Side-chain replacements in a nanobody modeled against an IS110 family transposase

The target is an IS110 family transposase from unclassified Coraliomargarita, possibly a single domain of it: MNTAKNTHTIGIDLGDKSHETCTLNAEGEIIERTTLLNNQPELIRFSKANRGATLIMEAGCHSPWISRLFNQRGHKVVVANPRKVRAIYQTDNKNDERDALLLARIGRFDRNLLSLSSEH

The starting binder is a nanobody, numbered sequentially along its chain: EVQLAESGGGLVEPGGSLRLSCAASGRPVSDLDLGWGRQAPGKQRELVATIESDGRIYYVDSVKGRFTISRDNAKNTVYLQMNSLKPEDTAVYYCNALWDTSGGEYVESWGQGTQVTVSS

Predicted complex (target, then binder):
């Protein structure tokens, strides 16, 4: 029931055929990057391997059904506004591209979200 | 500690049927999340059908309605009934199991695979 993943934050860069993921631990260190095929068996297996983790994605064509699938399986899911993600990215600039690492970093700092308020 | 042994592969004509079996040892199949993956030459392995320990079943769209996953807890075996086989179903089929260890890790095991060839 309790899992070691409760302190993990996973950014998921949603695609049509597959998704790219990046997992950060509580200290903000990258501990895993994966490619996740866009179908229910694969998403469910990903959810089970990462029970309790907070998942971060951008709003898009797949985010409604994918976020719902993960919510129903007990994850905290943050669906970020793409425009606000871009604003944060441009402010931080540098090697940042819209990818799973960027989303995970934004989500990890999101407990301080009083300054961002970018959730749906 | 979970060992998986597939059988039932072979050569079959398009439109034919084949039933794959996977005998599990080390843990009851009722405690396992089970599935079948396949890998065609030059492609990555993909899950096609899964059955969770609580009995929930999922398929990818390409096999839905043609393939049926099932399990027999008394024989500790999982099956894949494949009907209406097509040439694109040609692949090595692998049995898959996931479970929680006593240390709280979620572990995955794959069998050695069984070849399915669909050709006229």
């Amino acid at each position: 029931m309790n899992t070691a993943k409760n302190t993990h934050t996973i950014g998921i860069d949603l695609g049509d055929k597959s998704h790219e993921t990046c997992t950060l631990n509580a200290e903000g260190e990258i501990i895993e990057r994966t490619t996740l095929l866009n179908n229910q068996p694969e998403l469910i297996r990903f959810s089970k391997a990462n029970r309790g983790a907070t998942l971060i994605m951008e709003a898009g064509c797949h985010s409604p059904w994918i976020s719902r699938l993960f919510n129903q399986r007990g994850h905290k899911v943050v669906v970020a506004n793409p425009r606000k993600v871009r604003a944060i990215y441009q402010t931080d600039n540098k090697n940042d591209e819209r990818d799973a690492l960027l989303l995970a970093r934004i989500g990890r700092f999101d407990r301080n979200l009083l300054s961002l308020s970018s959730e749906h | 500690e979970v060992q998986l042994a597939e059988s039932g592969g072979g050569l079959v004509e398009p439109g034919g049927s084949l039933r794959l079996s996977c005998a599990a040892s080390g843990r009851p199949v009722s405690d396992l999340d089970l599935g079948w993956g396949r890998q065609a030459p030059g492609k990555q392995r993909e899950l096609v059908a899964t059955i969770e320990s609580d009995g929930r079943i999922y398929y990818v769209d390409s096999v839905k309605g043609r393939f049926t996953i099932s399990r027999d807890n008394a024989k500790n075996t999982v099956y894949l009934q494949m009907n209406s086989l097509k040439p694109e179903d040609t692949a090595v089929y692998y049995c898959n199991a996931l479970w929680d260890t006593s240390g709280g890790e979620y572990v995955e095991s794959w069998g050695q695979g069984t070849q399915v060839t669909v050709s006229s």

All structures and effects on binding are computed estimates, and none has been tested experimentally.

The first candidate combines T50->V in CDR2 with E105->R in CDR3. Binder T50 grazes target P41 and R45, while E105 has no lasting contact. The pair probably gains affinity in the model and becomes the parent sequence. V50 rests against target P41, and R105 brushes target N2. Valine may suit the nonpolar proline ring, but neither replacement can be credited alone.

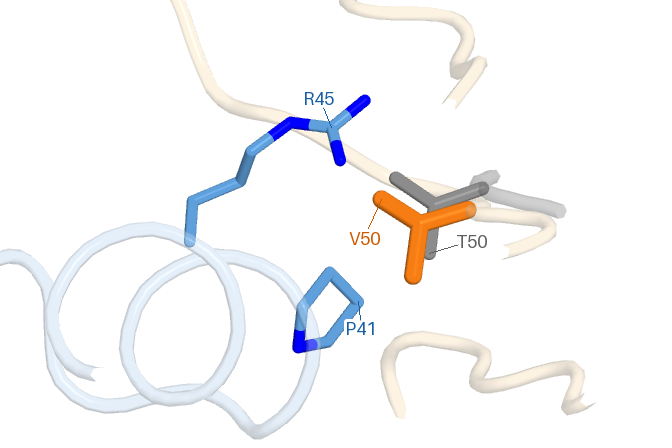
T50->V beside target P41 and R45, with the old side chain gray, the new one orange and target residues blue. Each close-up shows one of several predicted models, with close polar atoms joined by dashes; a bond that most other predictions lack is treated as absent in the text.

V50->W enlarges the side chain facing target P41. Predicted binding is far inferior to that of the parent sequence. W50 lies against target R45 instead, and binder L34 and L98 lose their backbone hydrogen bond and packing, respectively, with that arginine. The indole is probably too bulky here.

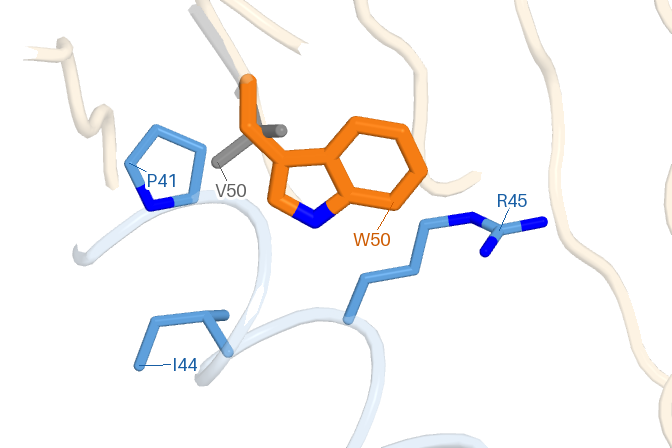
V50->W with target P41, I44 and R45.

The next candidate pairs V50->T, at the contact with target P41, with S102->Y, at a CDR3 position lacking steady contact. Together they leave the modeled hold looser. T50 only skims target P41 and R45, and Y102 finds no partner. Poorer packing or an altered loop could be responsible.

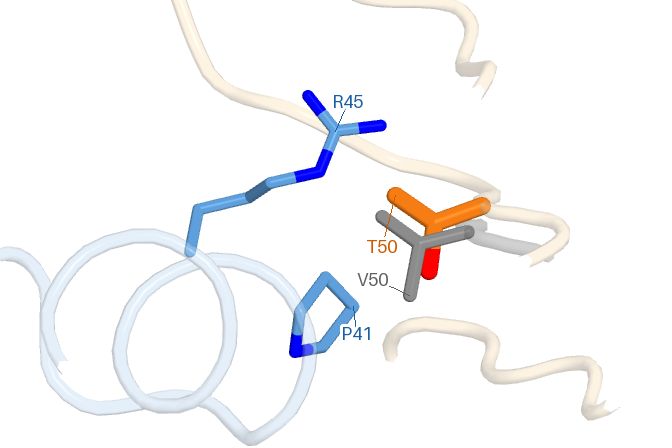
V50->T with target P41 and R45.

D100->G removes a CDR3 carboxylate that brushes target M1 and N2. Binding is predicted to be about unchanged, so the parent sequence stays. G100 makes no stable contact, suggesting that those glancing interactions contribute little.

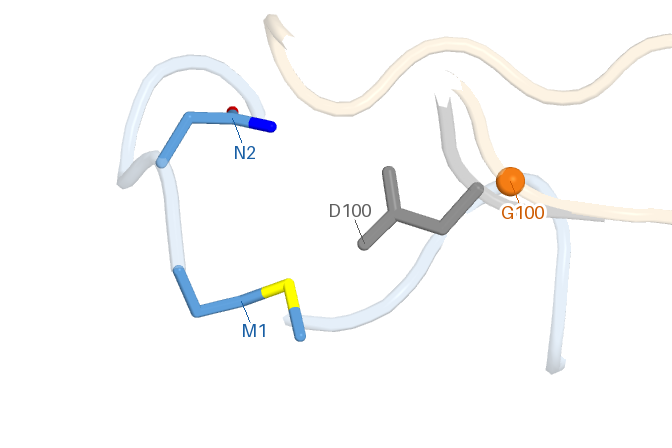
D100->G with target M1 and N2.

P28->T in CDR1 and G103->N in CDR3 replace residues that do not engage the target. In this variant, the computed hold is essentially the same, and neither replacement is kept. Both new side chains also lack steady contacts, which probably explains the tolerance.

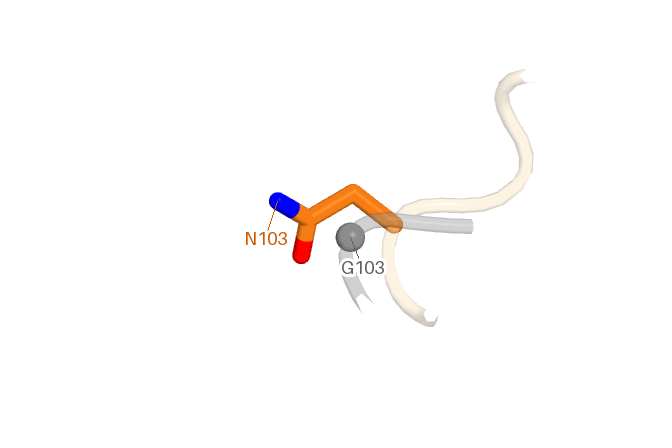
G103->N, with no target residue close enough to draw.

Y58->L alters a CDR2 tyrosine lying against target Q40 and I44, and the accompanying L98->D alters a CDR3 leucine against target R45 and K48. The model indicates a probable loss in affinity. L58 merely grazes target Q40, P41 and I44, and binder L34 loses its bond to target R45. Binder D98 and D100 gain salt bridges to target K48 and R51, respectively, but these apparently do not compensate.

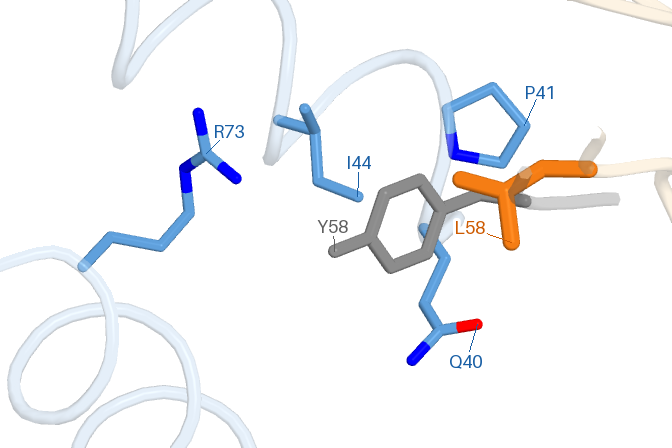
Y58->L with target Q40, P41, I44 and R73.

D33->P in CDR1 and E52->R in CDR2 replace acids that both form salt bridges with target K48, with E52 also reaching target R73. The candidate is expected to bind far less well than the parent sequence. No reliable binding arrangement emerges. Removing both acids and adding a positive charge beside basic target residues is a plausible cause, although proline may also distort CDR1.

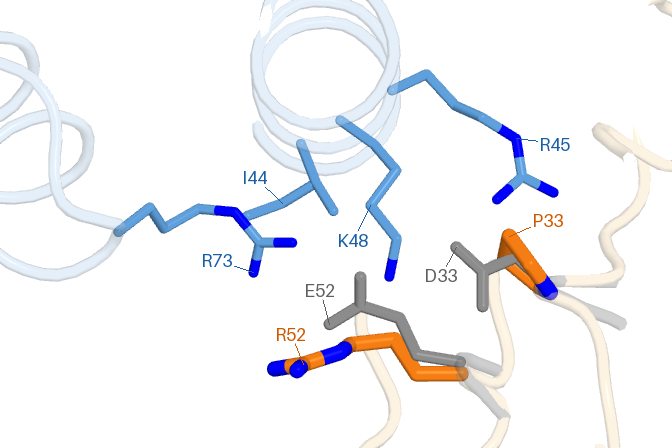
E52->R and D33->P, overlaid on the parent's pose, with target I44, R45, K48 and R73.

V50->Y and R105->Y introduce aromatic rings where the binder rests against target P41 and brushes target N2, respectively. They leave the predicted hold much looser. Y50 meets target I44, R45 and K48, and Y105 meets target K5, but binder L34 and N96 lose their hydrogen bonds to target R45. The resemblance to V50->W suggests crowding at position 50, though Y105 may contribute.

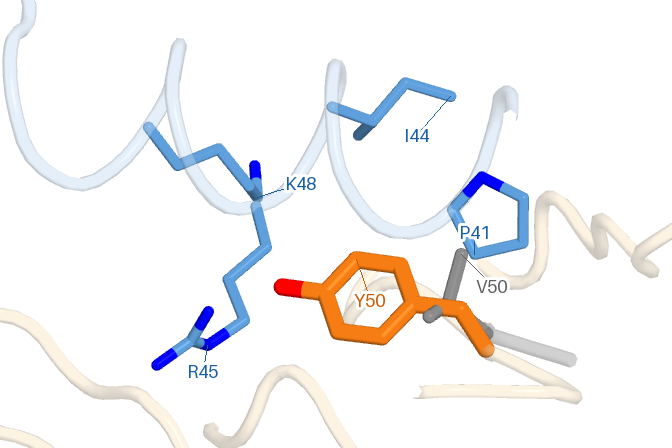
V50->Y with target P41, I44, R45 and K48.

L98->G removes the leucine side chain lying against target R45 and K48. Computed binding improves, and this candidate becomes the parent sequence. G98 scarcely reaches target R45, but binder Y106 now settles against target R45 and A49, and framework E46 gains a hydrogen bond to target N39. Glycine probably supplies room or flexibility for CDR3 to seat better.

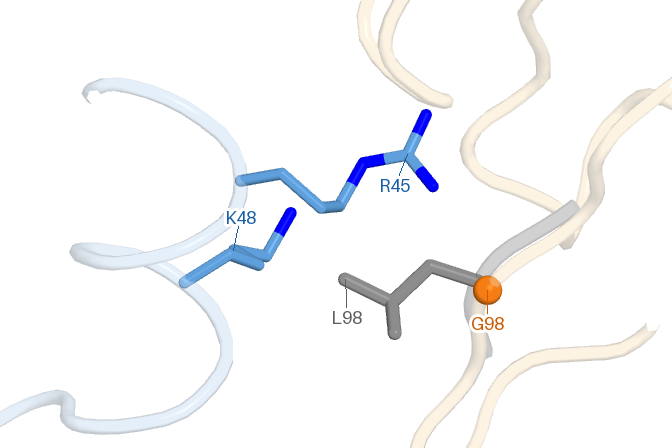
L98->G with target R45 and K48.

V50->T is now made alone, again changing the residue against target P41. In this variant, the modeled hold is about unchanged, and valine is retained. T50 grazes the proline, while binder N96 and Y106 lose contacts with target R45. The similarly sized threonine evidently fits this parent, so size may matter more here than polarity.

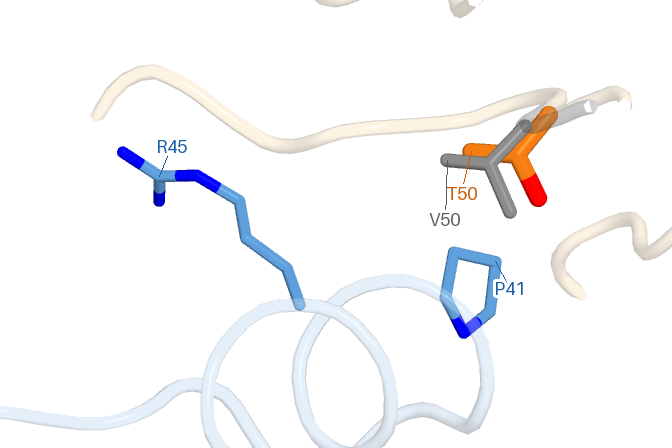
V50->T in the G98 background, with target P41 and R45.

G35->R adds a long, charged side chain where CDR1 just reaches target R45. There is probably no real difference in predicted affinity, and the parent sequence stands. R35 lies against target R45, while binder N96 loses its bond to that residue and binder E46 its bond to target N39. The added packing may offset these losses and the like-charge repulsion.

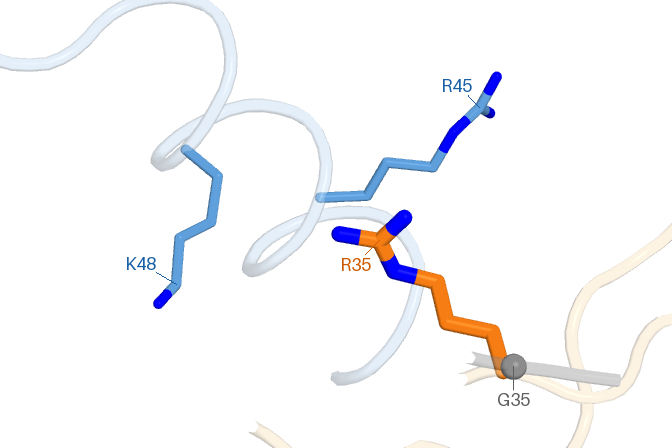
G35->R with target R45 and K48.

E52->N substitutes a shorter, neutral amide for the acid bridging target K48 and R73. Its modeled binding is inferior to that of the parent sequence. N52 only skims target I44, R45 and K48, and both salt bridges disappear. This single replacement suggests that the charge and reach of glutamate matter.

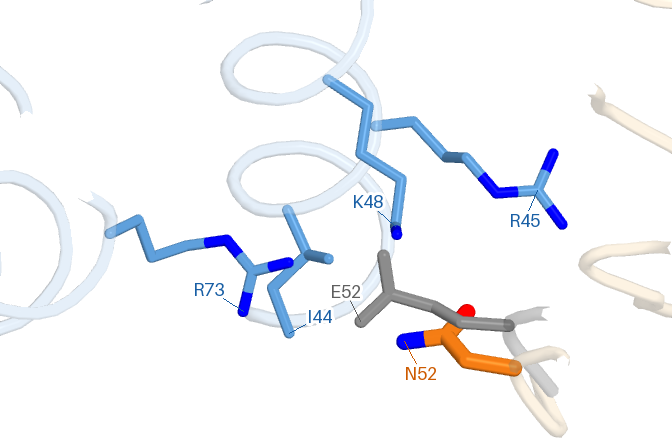
E52->N with target I44, R45, K48 and R73.

E52->W replaces the same bridge to target K48 and R73, together with R105->Y at the light contact with target N2. The pair leaves the expected hold far looser. The model yields no dependable complex to inspect. Loss of the acid fits the other results at position 52, but added bulk or Y105 could deepen the effect.

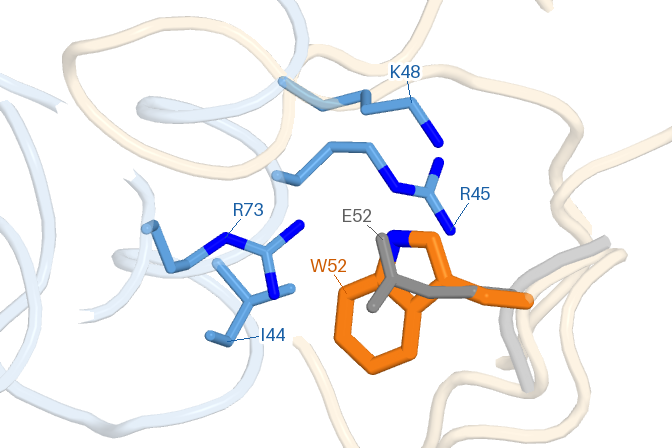
E52->W, overlaid on the parent's pose, with target I44, R45, K48 and R73.

A97->Q and D100->Q alter CDR3, where A97 grazes target R45 and D100, in this parent, forms a salt bridge with target R51. Predicted binding is greatly weakened. The binder cannot be placed with confidence, so the cause is uncertain. D100->G was tolerated earlier, but that parent lacked the bridge, so either replacement could be responsible.

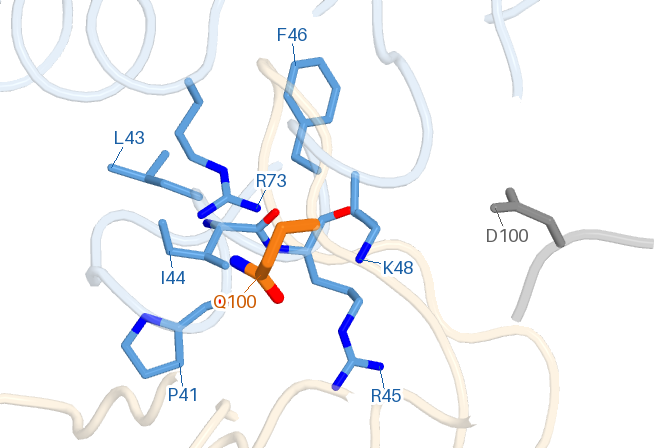
D100->Q, overlaid on the parent's pose, with target P41, L43, I44, R45, F46, K48 and R73.

A97->L alone enlarges the alanine that grazes target R45. In this variant, the computed hold is weaker. L97 makes no lasting target contact, and binder E46, Y58 and Y106 lose contacts with target N39, Q40 and R45, respectively. A larger residue at the base of CDR3 may shift the loop and the binder's seating.

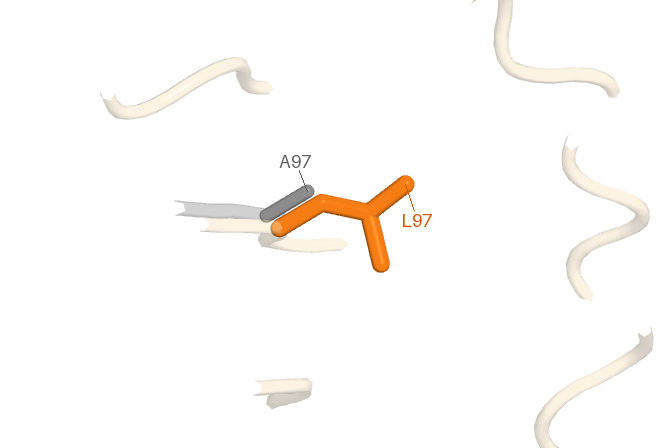
A97->L, with no target residue close enough to draw.

G35->A adds a methyl group at the slight contact with target R45. Affinity is probably unchanged in the model, and the replacement is not kept. A35 still only brushes target R45, and the loss of the bond between binder E46 and target N39 appears to cost little.

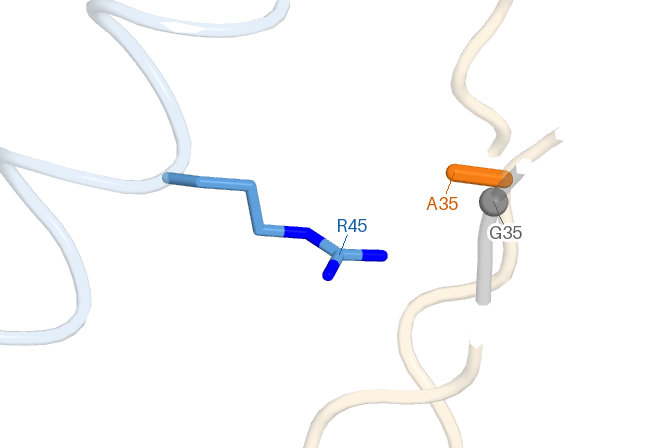
G35->A with target R45.

The best design carries T50->V, L98->G and E105->R, and is predicted to bind far better than the starting nanobody: EVQLAESGGGLVEPGGSLRLSCAASGRPVSDLDLGWGRQAPGKQRELVAVIESDGRIYYVDSVKGRFTISRDNAKNTVYLQMNSLKPEDTAVYYCNAGWDTSGGRYVESWGQGTQVTVSS

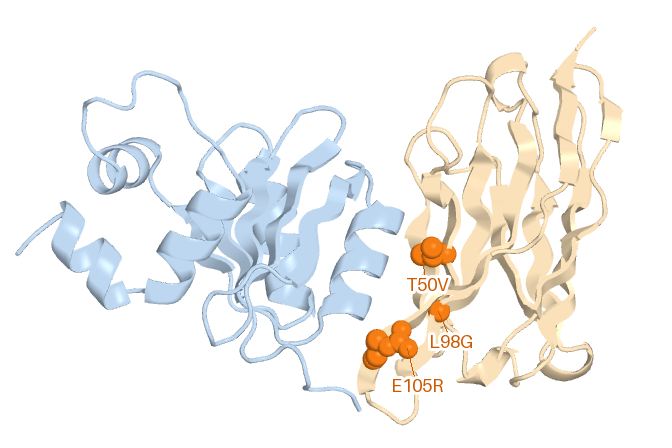
The final complex, with the target pale blue, the binder pale orange and side chains that differ from the start as orange spheres.

The predictions favor a binder that meets the target's helical stretch from Q40 to A49 with both complementary charge and close packing. Binder E52 has the clearest support, since it bridges target K48 and R73 and every candidate replacing it fares worse. Binder D33 and D100 add acids opposite target K48 and R51, although neither is shown to be essential. Target R45 is surrounded by binder L34, L47, N96, Y106 and E108, and each modeled loss of its bond to the L34 backbone accompanies weaker predicted binding. Framework L47 also covers target P41 and E42, while the ring of binder Y58 covers target Q40 and I44.

The models also favor compact residues nearby: valine or possibly threonine at binder position 50, alanine at 97 and glycine at 98. Binder position 35 tolerates both alanine and arginine, and the replacements at 28 and 103 make little difference. They disfavor aromatic bulk at 50, enlargement at 97 and removal of the acid at 52, and they give no reason to add contacts at the expense of the hydrogen bond between binder L34 and target R45.